# A nanobody against an actinomycete DUF3037 family protein

The binder covers a patch of the DUF3037 protein where strand residues lie beside helices and loops, mixing hydrophobic side chains with charged ones. Every structure and outcome here is computed, and none comes from an assay.

Target sequence: MSTLAYQYVVLRAVPRIEREEFVNIAVVLHCKESNYLALRSGPWRERVLALDPAADTGAIARSLEGVAQVCAPPDGHFASEMTTSERFGWLAAPRSVVVQPGPAHGGTTADPVAQLTALCSEYVDVPRDS

Starting nanobody (VHH): EVQLVESGGGLVQPGGSLRLSCTASGMLFMPISMGWYRQAPGNQRELAATINFLDSTKYADSVKGRFTISRDKNTVYLQMNSLKPEDTAVYYCHLRAGTDSGRGRDYWGQGTQVTVSS

Numbering is sequential along each chain, with no antibody scheme. Each step makes replacements in the template, the best design so far, and is compared with it.

## Step 1: S56->R/R103->I

Binder S56 in CDR2 grazes target E65, while R103 in CDR3 brushes target S80 and R87. What do arginine at 56 and isoleucine at 103 do?

Prediction: The pair underperforms in silico and is dropped. No reliable pose emerges, so contacts cannot show which replacement is responsible.

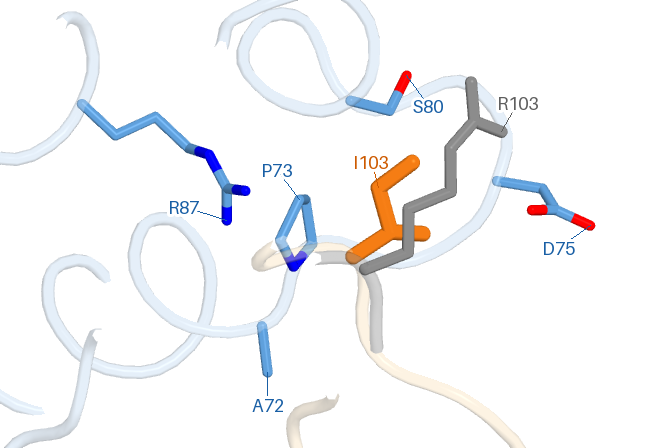
R103->I near target S80 and R87, with the old side chain gray, the new one orange and target residues blue. Each close-up shows one of several predicted models, with close polar atoms joined by dashes; the discussion ignores those that don't recur across predictions.

## Step 2: G98->P

Binder G98 in CDR3 makes only slight contact with target A72. How does a rigid proline fare here?

Prediction: Predicted binding is weaker, and glycine stays. The binder cannot be placed with confidence; proline may restrict a loop shape that this template needs.

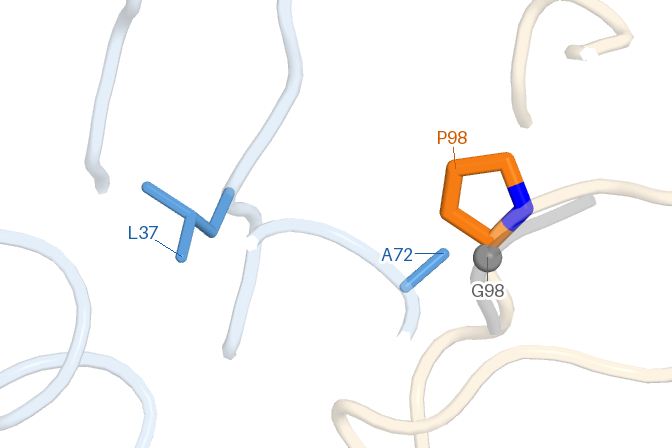
G98->P with target L37 and A72.

## Step 3: G98->L/G104->S

Both CDR3 glycines lie lightly against target A72, and G104 also grazes target P73. What happens when they acquire side chains?

Prediction: The calculation disfavors the pair, leaving the template unchanged. The pose is uncertain, and crowding or lost flexibility at either position is only a possible cause.

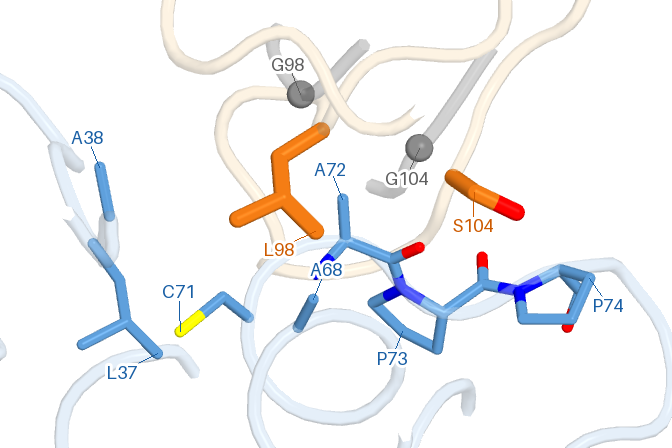
G98->L/G104->S with target A38, A72 and P73.

## Step 4: L28->R/R103->K

Binder L28 in CDR1 skims target Y36 and V113, and R103 skims target S80 and R87. What follows from adding a positive charge at 28 and keeping one at 103?

Prediction: A predicted gain makes this the new template. R28 packs against target V113, K103 remains loosely engaged, and binder F53 adds contact with target E65. Arginine's long stem may supply useful packing, but neither replacement can be credited alone.

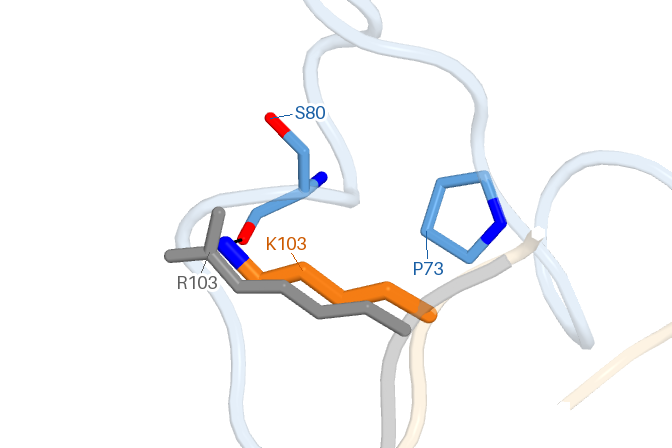
R103->K with target P73 and S80.

## Step 5: G98->P

With R28 and K103 in place, binder G98 still just reaches target A72. How does proline behave in this setting?

Prediction: The predicted loss is large, so it is not kept. The model offers no dependable pose to explain the result.

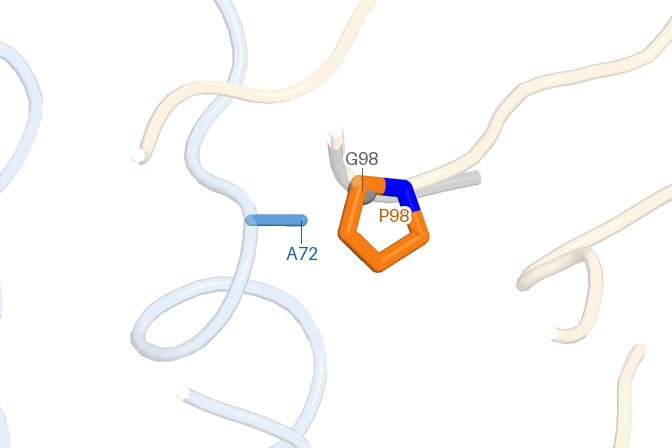
G98->P with target A72.

## Step 6: M30->Q

Binder M30 in CDR1 rests against target R40, a strand residue. How does polar glutamine compare?

Prediction: Glutamine outperforms methionine in silico and joins the template. Q30 only brushes target L39 and R40, so the contacts do not explain the gain. An amide may simply suit this charged neighborhood better.

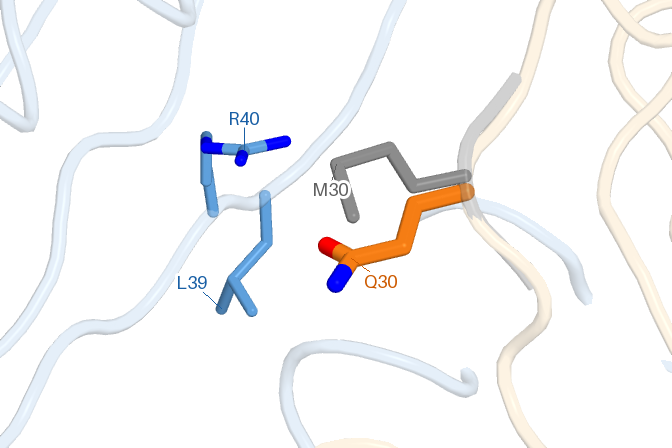
M30->Q with target L39 and R40.

## Step 7: F29->Y/D100->Y

Binder F29 in CDR1 packs against target Y36 and A38, while D100 in CDR3 makes a backbone hydrogen bond to target N35. What do two tyrosines bring?

Prediction: Predicted binding is much weaker, and both are discarded. Y29 keeps target Y36 but loses A38, and Y100 merely grazes target N35, without the hydrogen bond. Binder F53 also loses its packing on target E65. These losses together may account for the decline.

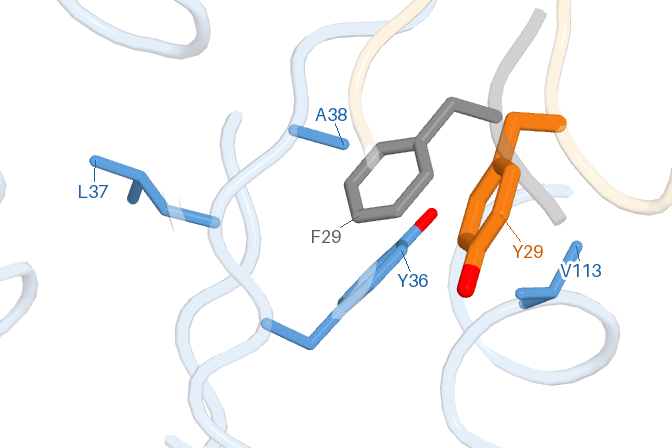
F29->Y with target Y36, A38 and V113.

## Step 8: G98->P

The template now includes Q30, and binder G98 remains in faint contact with target A72. What does proline do here?

Prediction: It is strongly disfavored by the calculation and set aside. The pose is again unreliable, leaving the cause unresolved.

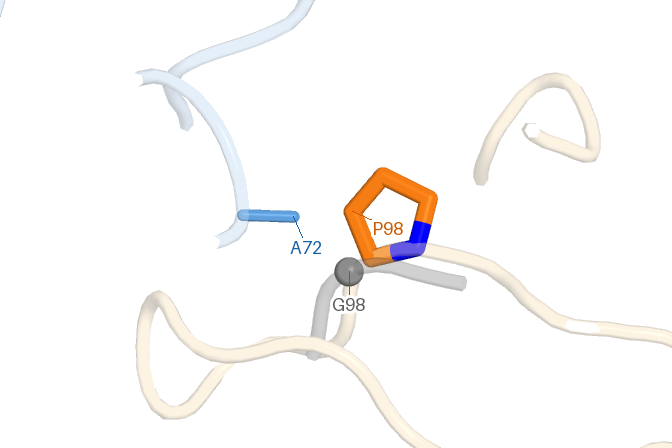
G98->P beside target A72.

## Step 9: R28->K/R96->K

Binder R28 now only brushes target S34, Y36 and V113. R96 in CDR3 hydrogen-bonds to the backbone of target A72 and leans on P74. What changes with lysine at both positions?

Prediction: The variant underperforms by a wide margin in silico, and both arginines stay. No trustworthy pose results. Lysine preserves charge but lacks arginine's reach and flat hydrogen-bonding group, which could matter at either site.

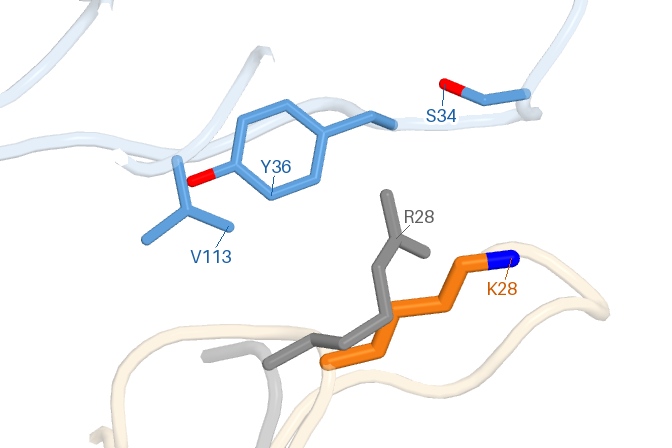
R28->K with target S34, Y36 and V113.

## Step 10: D100->W

Binder D100 engages target N35 through a backbone hydrogen bond. How does a large aromatic side chain fare?

Prediction: The result is a predicted loss, and aspartate stays. W100 packs against target Y36 and V113, binder R28 forms a salt bridge with target D111, and Q30 packs against target R40. However, the N35 bond disappears, as does binder F53's packing on target E65. The new contacts apparently do not compensate.

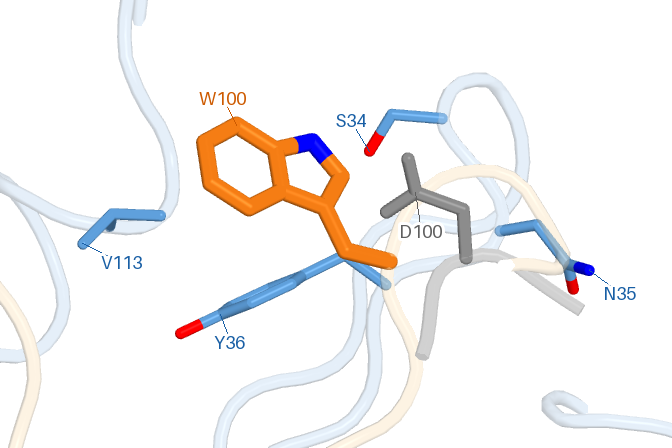
D100->W with target N35, Y36 and V113.

## Step 11: S56->D

Binder S56 lightly touches two oppositely charged target residues, R45 and E65. What does a negative charge do between them?

Prediction: The calculation favors aspartate, which is carried forward. D56 forms a salt bridge with target R45, and binder I32 gains packing against target A68. The attraction probably outweighs repulsion from nearby target E65. An arginine at 56, as in step 1, might instead repel target R45.

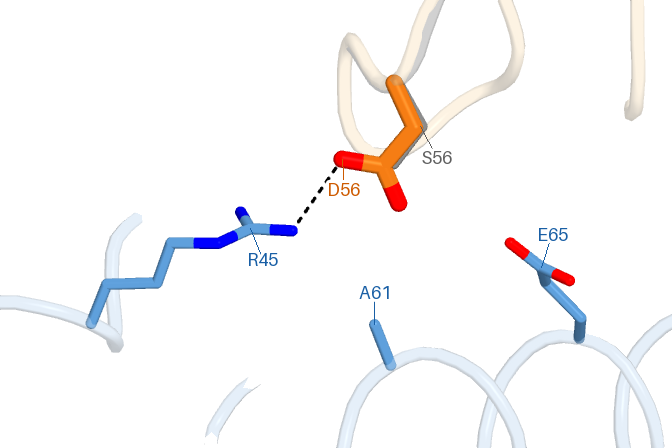
S56->D with target R45, A61 and E65.

## Step 12: G98->P/D100->F

Binder G98 grazes target A72, and D100 holds its backbone hydrogen bond to target N35. How do proline and phenylalanine behave together?

Prediction: Predicted binding is stronger, and both enter the template. P98 packs against target A38 and A72, while F100 settles among target S34, Y36, P112 and V113. Binder R28 gains a salt bridge with target D111, Q30 hydrogen-bonds to target R40, and F29 trades target A38 for V113. Binder D56 no longer lies close to target E65, although R96 loses its packing on target P74.

Proline alone was disfavored in earlier templates, so it may work here by shaping a loop that the phenylalanine anchors. F100 is never tested alone, and D56 is also new since those attempts, so this cooperation is an inference.

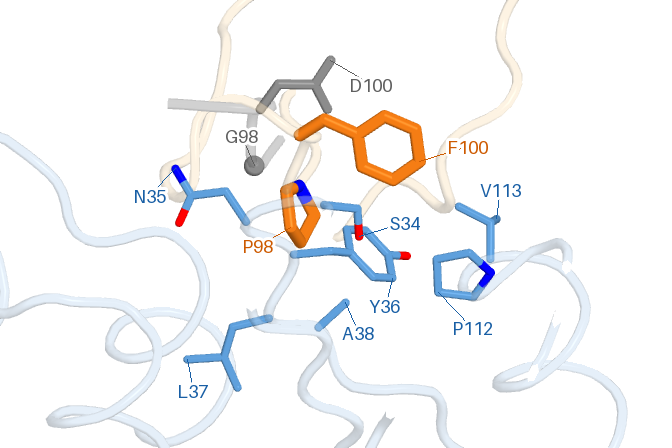
G98->P/D100->F with target Y36, A38, P112 and V113.

## Step 13: I32->M/F100->E

Binder I32 in CDR1 sits against target A68, and F100 against target S34, Y36, P112 and V113. What do methionine and glutamate make of these sites?

Prediction: A large predicted loss rules out the pair. The pose is too uncertain to read. Glutamate would plausibly fit poorly on the largely hydrophobic patch, though methionine may contribute too.

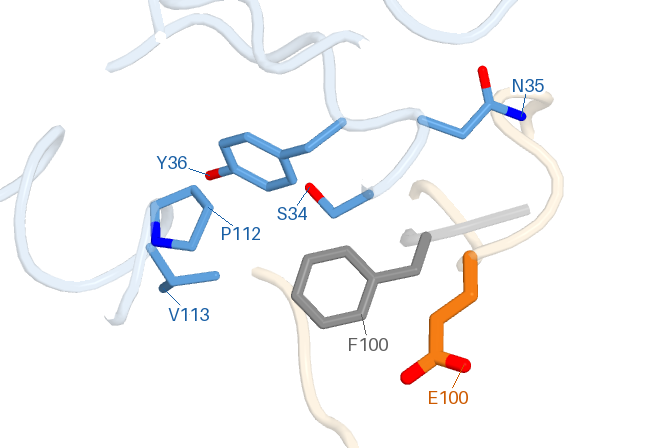
F100->E with target Y36, P112 and V113.

## Step 14: G102->A

Binder G102 in CDR3 uses its backbone to hydrogen-bond with target R87 and the backbone of target N35. What does one added methyl group do?

Prediction: Alanine is heavily disfavored in silico, and glycine stays. The binder shifts, leaving A102 without lasting target contact. Binder F29 loses its packing on target Y36 and V113, and Q30 trades its bond to target R40 for the S41 backbone. The loop probably needs glycine's small size or backbone freedom.

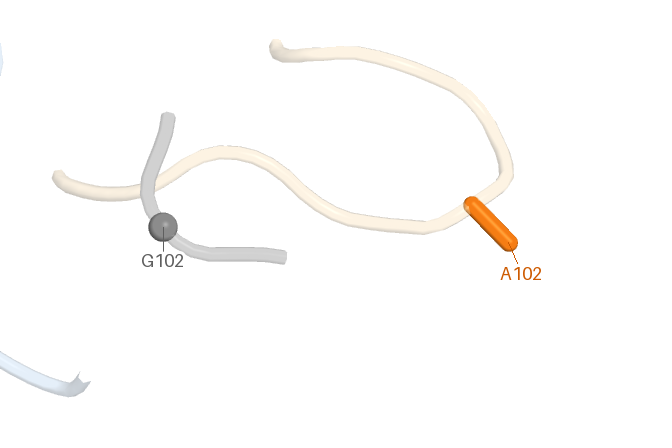
The G102->A site, with no target residue close enough to draw.

## Step 15: I32->L/F53->Q

Binder I32 contacts target A68, while F53 in CDR2 nestles among target L39, S41, L64, E65 and A68. How do leucine and glutamine compare?

Prediction: Predicted binding falls sharply, and neither is kept. There is no credible pose. Losing the well-packed ring is a likely cause, but position 32 changes too.

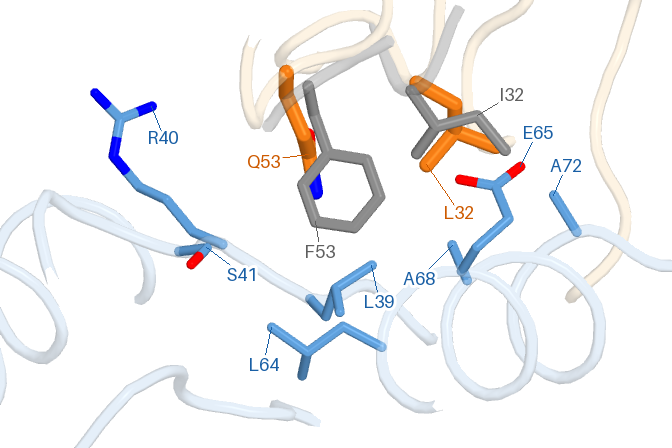
I32->L/F53->Q with target L39, L64 and A68.

## Step 16: G102->A/G104->L

Binder G102 bonds through its backbone to target N35 and R87, while G104 skims target A72. What happens when both grow?

Prediction: The pair greatly underperforms in silico and is dropped. In a shifted pose, A102 only brushes target C71, A72, P73 and R87, and L104 makes no persistent contact. Binder R28 loses its salt bridge with target D111, and Q30 its bond to target R40. The added bulk may reshape CDR3.

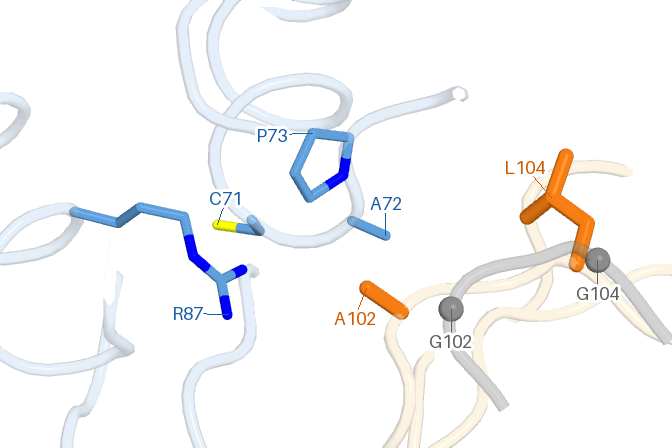
G102->A/G104->L with target C71, A72, P73 and R87.

## Step 17: G104->T

Binder G104 has only a glancing contact with target A72. How does threonine fare by itself?

Prediction: The calculation strongly disfavors it, and the template stands. T104 finds no stable partner, and the pose shifts, again breaking the bonds to target D111 and R40. Every variant replacing G104 fares worse, suggesting that this glycine supports the loop's shape.

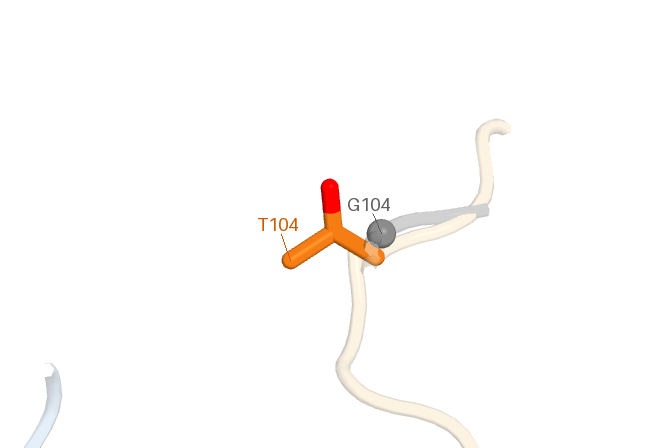
The G104->T site, with no target residue near enough to show.

## The resulting design

The best design is that of step 12, carrying L28->R/M30->Q/S56->D/G98->P/D100->F/R103->K. Its predicted binding is much stronger than that of the starting nanobody, and its interface is modelled with confidence.

Final sequence: EVQLVESGGGLVQPGGSLRLSCTASGMRFQPISMGWYRQAPGNQRELAATINFLDDTKYADSVKGRFTISRDKNTVYLQMNSLKPEDTAVYYCHLRAPTFSGKGRDYWGQGTQVTVSS

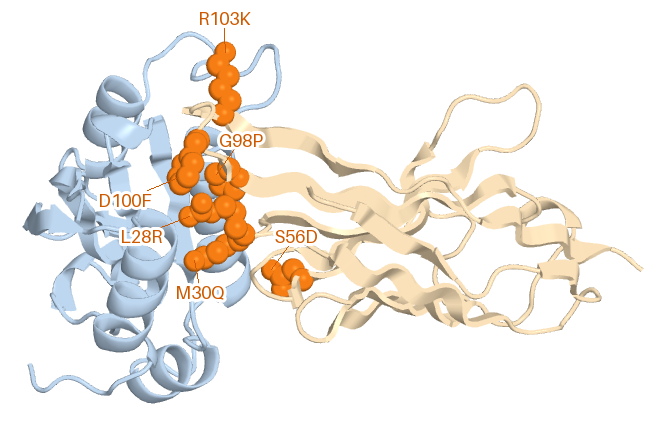
The whole final complex, with the target pale blue, the binder pale orange and side chains that differ from the start as orange spheres.

## What this target wants from a binder

The predictions favor hydrophobic packing in two areas. Binder F53, L54 and I32 cover the region around target L39, A61, L64 and A68. Binder F29 and F100 cover target Y36 and V113, with P98 alongside on target A38 and A72. Proline at 98 is favored only in the design that also has F100.

Around these, the models favor complementary polar groups: an acid at binder 56 for target R45, arginine at 28 for target D111, and glutamine at 30 for target R40 and T117. Binder N52 bonds to target E65, while R96 and K103 reach the target backbone at A72, P73 and S80. The backbones of binder S101 and G102 hold target N35, and G102 also holds R87.

The clearest thing to avoid, by these calculations, is any side chain at binder 102 or 104. Proline alone at 98 and tryptophan alone at 100 are also disfavored. Glutamine at 53, glutamate at 100, tyrosine at 29 and 100, and lysine at 28 and 96 deserve caution, though each is tested only as part of a pair.